The binder covers a largely polar surface on a jacalin-type lectin domain-containing protein from rice (Oryza), where loops and strands present histidines, a valine and several arginines. It is a 67-residue minibinder that lays two helices across this patch.

Target sequence: SHEAGFNKIGPWGGNGGIEYVMETVPHHLESITIYSSVVVDSLEFSYSEVNGDNHTSGPWGSASSESSQTIRLGSHDFLREVSGTVGPFNSMPNVITSLKFFTRRGITYGPFGKGGGTPFKVDPLEYSSNIVGFFGRAEQCLETFGIYIRKF

Starting binder sequence: MTREEVIAFNERQLERLDVEKAALQQALKQARGRDDARAMEVAGQIYAVDRAAMGYFNRYVEYERMQ

Predicted complex (target, then binder):
């Protein structure tokens, strides 16, 4: 059953901000919109259910930054790698200071944010899985970042 | 086949699978709430299409590495 293969990786970051989780069982990650400056300011994404119905989550954090970019995945494309860094910003000891996305079609997006701190990296093939969504915490910026995966 | 020909072939297969998946997703919408056995069968076919696409992505990545 596809339900038995649904798992979380992470999270990374701090404990501040508002908690965000997905409300619908995802099938395919469709797009990611990142707003960034010195750090990752907000995360927004869209995903589809197995029947093709689309949903949008976010923006988590502040979408007031001057810099944004939207990553669109094709109907059979998936993230091959997600990486980032966790470090201090303002009075917060641990926020997401950067994110970078690498697709299975070989395209790199990012890094978003100037980085600094402790790196993390996820290769979903190590779990025989696809990345299908995210969870996290945010308020002024993205403070905590986690990944939902589903086995092939 | 040349490297370029293998890549083009894989892309054509992924495009074909995209069309097949869209048709299956439409069929799933028609079956859900009306014919549960059919809906389960079609959902299974969608996951099978995803697994087939993974095979072509893995070959794509392997050929990119061979340069």
């Amino acid at each position: 059953s596809h339900e038995a293969g649904f798992n979380k990786i992470g999270p990374w970051g701090g404990n501040g901000g508002i908690e965000y989780v997905m409300e619908t069982v995802p099938h395919h990650l469709e797009s990611i919109t990142i707003y960034s400056s010195v750090v990752v300011d907000s995360l927004e994404f869209s995903y589809s259910e197995v029947n093709g119905d689309n949903h949008t989550s976010g923006p988590w954090g502040s979408a007031s930054s001057e810099s944004s970019q939207t990553i669109r995945l094709g109907s059979h494309d998936f993230l091959r790698e997600v990486s980032g860094t966790v470090g201090p910003f303002n009075s917060m000891p641990n926020v997401i200071t950067s994110l970078k996305f690498f697709t299975r079609r070989g395209i790199t997006y990012g890094p978003f944010g100037k980085g600094g701190g402790t790196p993390f990296k996820v290769d979903p093939l190590e779990y025989s899985s696809n990345i299908v969504g995210f969870f996290g915490r945010a308020e002024q910026c993205l403070e905590t970042f986690g990944i939902y995966i589903r086995k092939f | 086949m040349t490297r370029e020909e293998v890549i083009a072939f894989n892309e054509r297969q992924l495009e074909r699978l995209d069309v097949e998946k869209a048709a299956l997703q439409q069929a799933l919408k028609q079956a859900r709430g009306r014919d549960d056995a059919r809906a389960m069968e079609v959902a299974g076919q969608i996951y099978a299409v995803d697994r087939a696409a993974m095979g072509y992505f893995n070959r794509y990545v392997e050929y990119e590495r061979m340069q």

All structures and binding effects described here are computed predictions, not measurements. Each trial mutates the current lead, the best binder so far, beginning with the starting design.

## Trial 1

What does Gln25Ser + Leu28Ile + Asp50Phe do? The variant ranks lower. On helix 1, Gln25 hydrogen-bonds to the backbone of target Val50, and Leu28 rests against target Val50 and Asn51. On helix 2, Asp50 hydrogen-bonds to target His27. Serine may be too short for the first bond, and phenylalanine cannot make the second, but the variant has no reliable placement and no single mutation can be blamed.

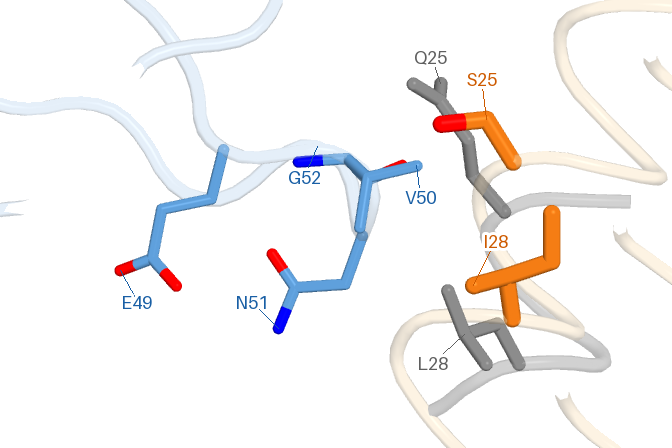
Gln25Ser + Leu28Ile overlaid on the earlier pose near target Val50 and Asn51, with old side chains gray, new ones orange and target residues blue. These views use one predicted model apiece and draw its polar contacts as dashes; the text follows the consensus of the predictions, so the two can differ.

## Trial 2

How does Ile46Arg fare? Predicted affinity decreases. Ile46, on helix 2, makes a nonpolar contact with target Val50. Where the arginine would sit is uncertain, but its charged group is probably a poor partner for valine.

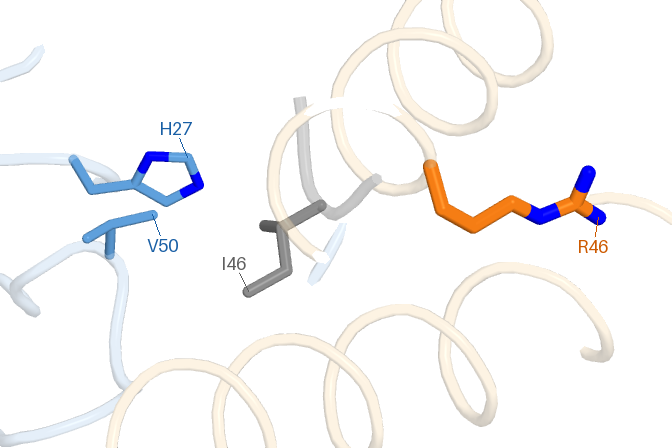
Ile46Arg overlaid on the earlier pose, beside target His27 and Val50.

## Trial 3

What follows from Arg32Leu + Asp50Gln + Ala53Leu? The calculation disfavors it. In the current lead, loop residue Arg32 grazes target Glu49, Val50 and Asn51, Asp50 bonds to target His27, and Ala53 lies against target His76. Crowding at 53 or lost charge at 50 could matter, though neither is isolated and the new contacts are unresolved.

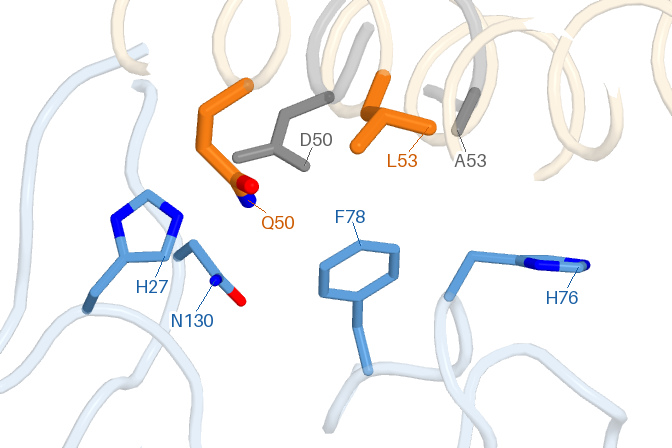
Asp50Gln + Ala53Leu with target His27, His76 and Phe78.

## Trial 4

Where does Tyr47Ala rank? It comes out lower. Tyr47, on helix 2, leans on target His27 and Val50 and hydrogen-bonds to target Arg150. No dependable pose emerges, but a methyl group is unlikely to replace the ring and its hydroxyl.

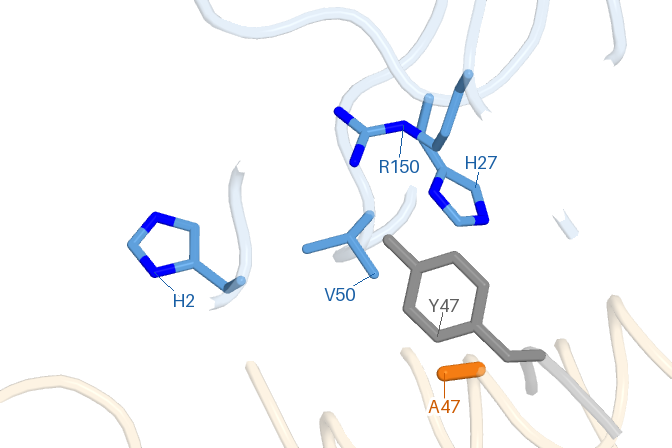
Tyr47Ala with target His27, Val50 and Arg150.

## Trial 5

What is the effect of Asp50Glu? The variant is inferior by the score. Glutamate keeps the charge and adds a carbon, which suggests that reach matters beside target His27, although the new geometry is uncertain.

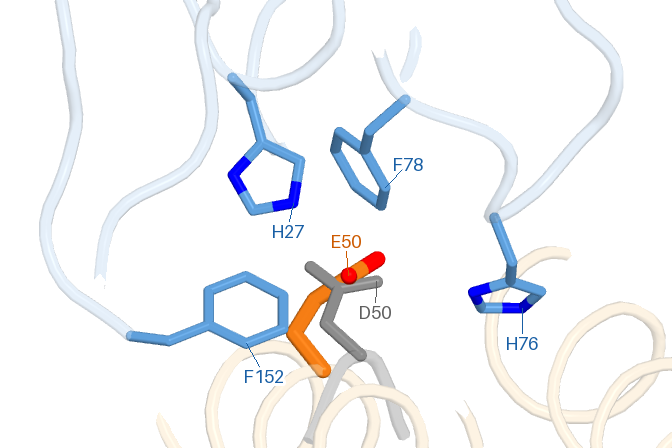
Asp50Glu with target His27, His76 and Phe152.

## Trial 6

How does Asp50Thr compare? It ranks about the same and is not kept. Threonine is short and polar, so it may substitute for aspartate beside target His27, but the model is too uncertain to show a bond.

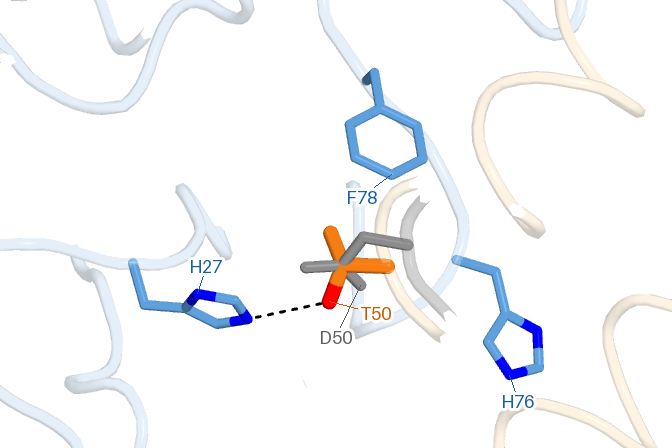
Asp50Thr with target His27, His76 and Phe78.

## Trial 7

What happens with Leu17Ile + Lys29Leu + Phe57Met? Predicted affinity decreases. On helix 1, Leu17 only brushes target His76, while Lys29 touches target Asn51 and forms a salt bridge with target Asp53. On helix 2, Phe57 nestles against target Asp77, Arg104 and Arg105. Losing the bridge or the ring could explain the drop, but the variant cannot be placed reliably.

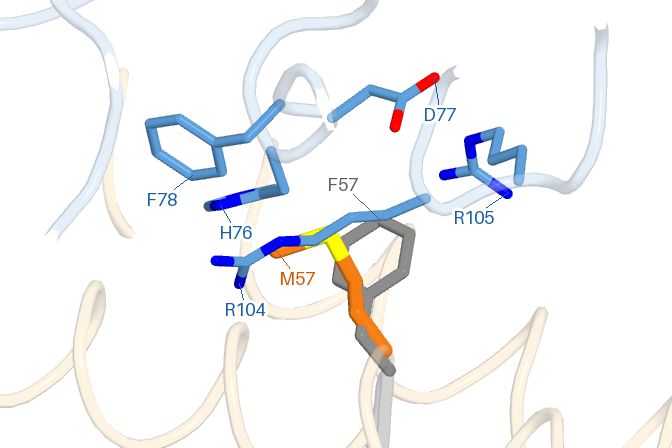
Phe57Met overlaid on the earlier pose, near target Asp77, Arg104 and Arg105.

## Trial 8

How is Leu14Asp + Gln25Thr + Tyr47Phe judged? It is disfavored by the calculation, and its pose is unclear. The mutations put a charge where Leu14 of helix 1 meets target His76, shorten the side chain that reaches the backbone of target Val50, and remove the hydroxyl that bonds to target Arg150. Any of these might contribute.

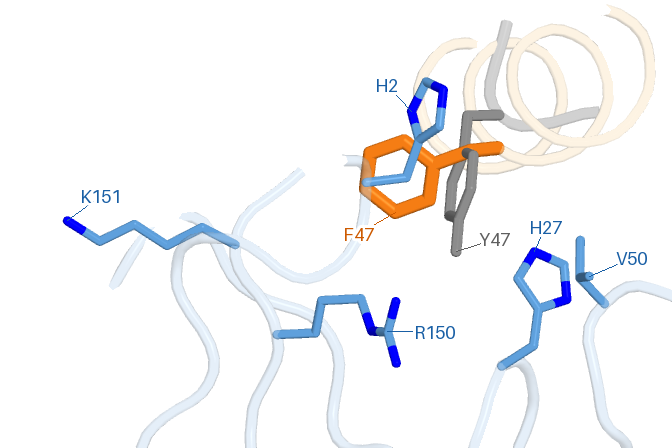
Tyr47Phe with target His27, Val50 and Arg150.

## Trial 9

What does Gln25Val do? This variant ranks lower. Its contacts are undetermined, but valine's side chain cannot reproduce glutamine's hydrogen bond to the backbone of target Val50. A need for polar reach would also fit the serine and threonine combinations.

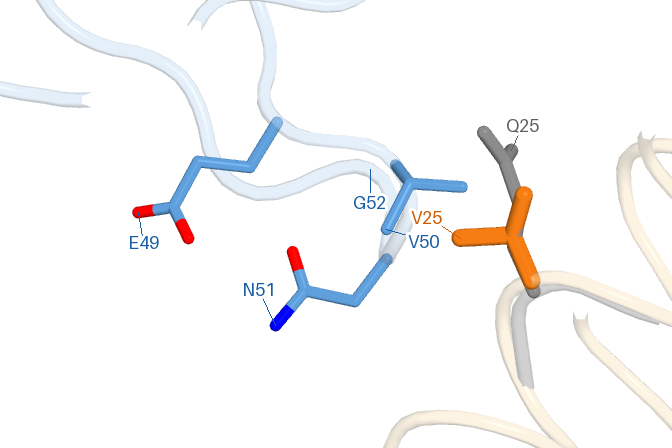
Gln25Val overlaid on the earlier pose, beside target Val50 and Asn51.

## Trial 10

How does Phe57His perform? By the score it is inferior, so the starting design remains the current lead. The smaller, more polar ring may cover target Asp77, Arg104 and Arg105 less well, though there is no trustworthy pose to confirm this.

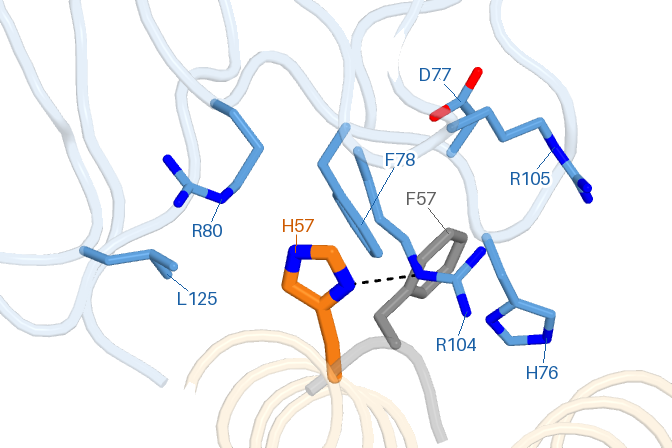
Phe57His with target Asp77, Arg104 and Arg105.

## Trial 11

What comes of Asn58Asp? Predicted affinity increases, and the variant becomes the current lead. Neither side chain at this helix 2 position holds a steady contact with the target, so contacts do not explain the gain. Attraction between the new negative charge and nearby target Arg104 is one possibility.

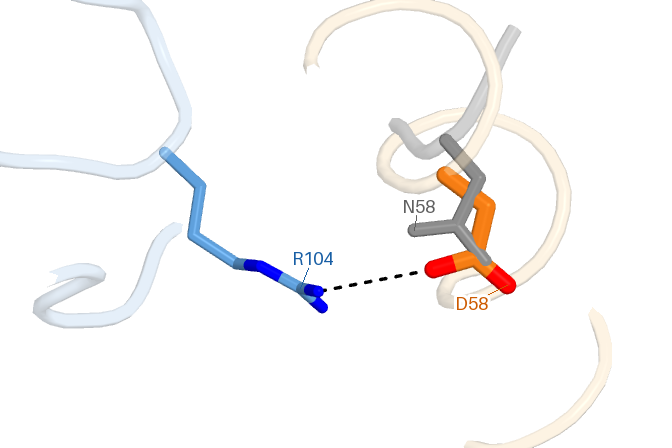
Asn58Asp with target Arg104.

## Trial 12

Where does Tyr60Lys rank? It ranks far higher and joins Asn58Asp in the current lead. Tyr60, on helix 2, only skims target Arg104. Lys60 lies near the similarly charged target Arg105, which hardly explains a gain.

Contacts also shift elsewhere. Binder Asp18 moves its hydrogen bond from target Ser75 to His76, and binder Val61 moves from target Arg80 to Arg105. Binder Arg32 gains a salt bridge with target Glu49, while binder Glu11 loses one with target Arg105. The benefit may come from this reseating of the helices.

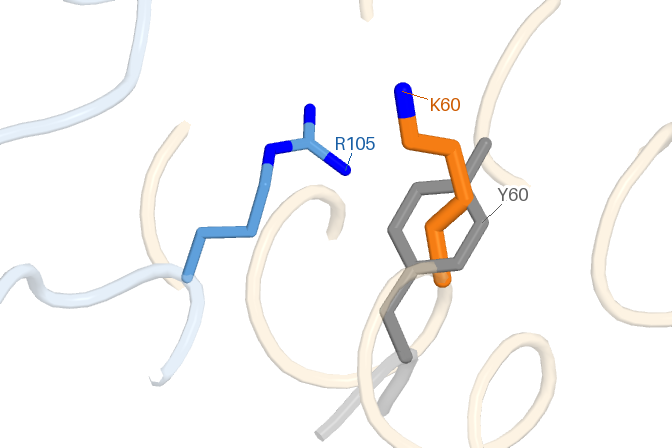
Tyr60Lys near target Arg105, with the earlier binder overlaid on the variant's pose.

## Trial 13

What is the result of Arg59Glu? Predicted affinity is essentially unchanged, and the mutation is not carried forward. Neither residue at this helix 2 position steadily touches the target, which may be why reversing the charge matters so little.

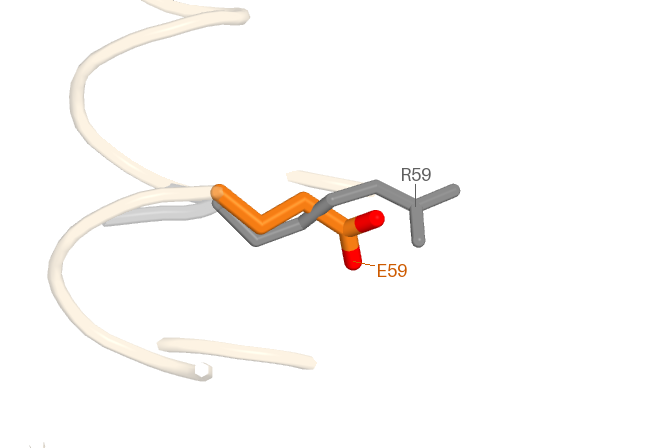
Arg59Glu, with no target residue close enough to draw.

## Trial 14

How does Asp36Asn + Ala43Leu + Arg65Asn fare? The calculation favors it, and all three helix 2 mutations enter the current lead. Leu43 reaches target Val50, where alanine has no steady contact. Position 36 stays off the target, and position 65 keeps a glancing contact with target Arg105 while losing one with Gly106.

Binder Tyr47 and Asp50 also settle against target Phe152, and binder Met54 against target Ser128, while binder Arg32 loses its salt bridge. Added nonpolar contact from leucine is a plausible cause, but it is not tested alone.

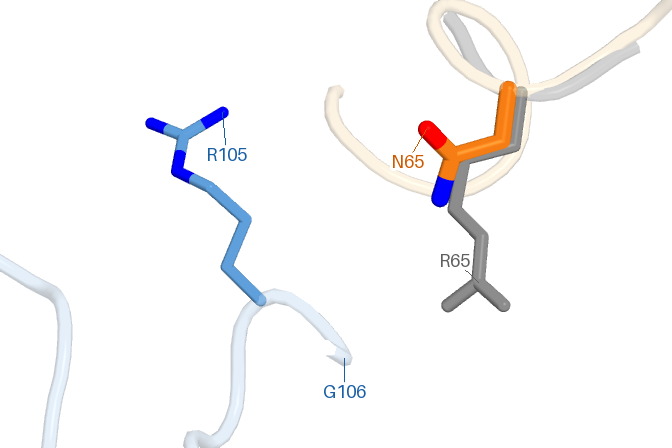
Arg65Asn with target Arg105 and Gly106.

## Trial 15

What does Asp50Glu do in this background? Predicted affinity decreases, and aspartate stays. Glu50 keeps the hydrogen bond to target His27 and presses against that residue, but gives up target Phe152. Binder Lys21 also loses its hydrogen bond to His27. The longer side chain seems to disturb this shared site, consistent with trial 5.

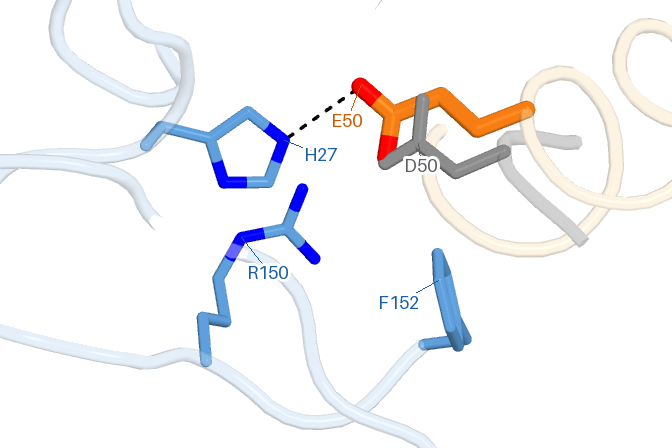
Asp50Glu with target His27, Arg150 and Phe152.

## Trial 16

How does Val61Trp compare? It ranks lower and is dropped. Both side chains lie against target Arg105, but farther along helix 2, binder Tyr47 loses its hydrogen bond to target Arg150 and its packing against target Arg150 and Phe152. The bulky ring may shift the helix enough to loosen these distant contacts.

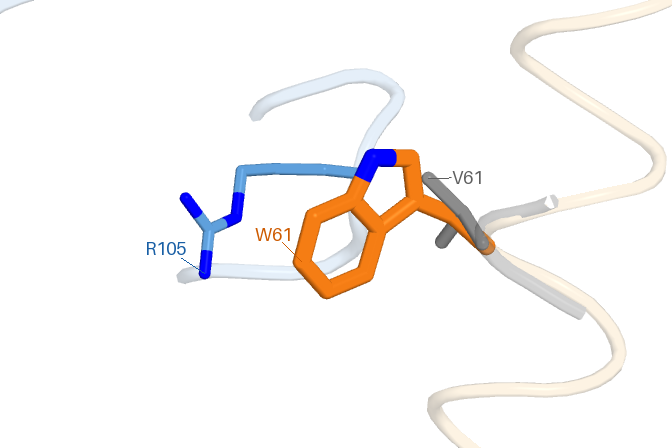
Val61Trp with target Arg105.

## The design and its target

The best design comes from trial 14 and carries Asp36Asn + Ala43Leu + Asn58Asp + Tyr60Lys + Arg65Asn. It ranks far higher than the start, and its interface is predicted with confidence.

Final binder sequence: MTREEVIAFNERQLERLDVEKAALQQALKQARGRDNARAMEVLGQIYAVDRAAMGYFDRKVEYENMQ

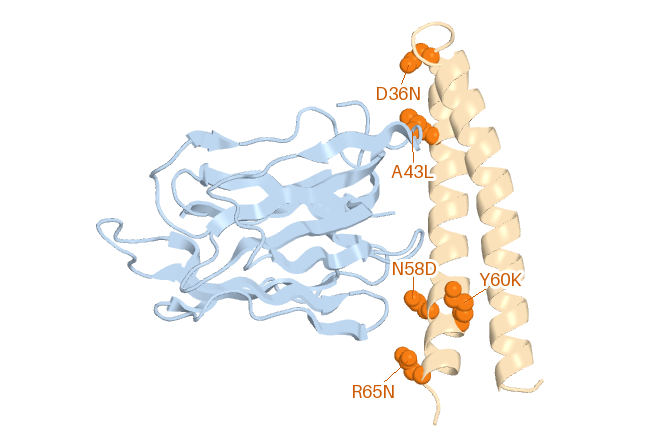
The whole final complex, with the target pale blue, the binder pale orange and side chains that differ from the start as orange spheres.

Around target Val50 and Asn51, the predictions favor nonpolar binder residues Leu28, Leu43 and Ile46, with Gln25 reaching the target backbone and Lys29 pairing with target Asp53. At target His27, they favor a short polar residue at binder position 50, alongside Lys21 and Tyr47, whose hydroxyl reaches target Arg150. Binder Leu14 and Asp18 engage target His76.

Near target Arg104 and Arg105, the predictions favor phenylalanine at binder position 57, aspartate at 58, lysine over tyrosine at 60 and compact valine at 61. In the final model, binder Asp58 forms a salt bridge with target Arg104 and a hydrogen bond with target Tyr127, while binder Glu64 pairs with target Arg105.

The predictions argue against valine at binder position 25, arginine at 46, removing the ring at 47, lengthening the acid at 50, histidine at 57 and tryptophan's bulk at 61.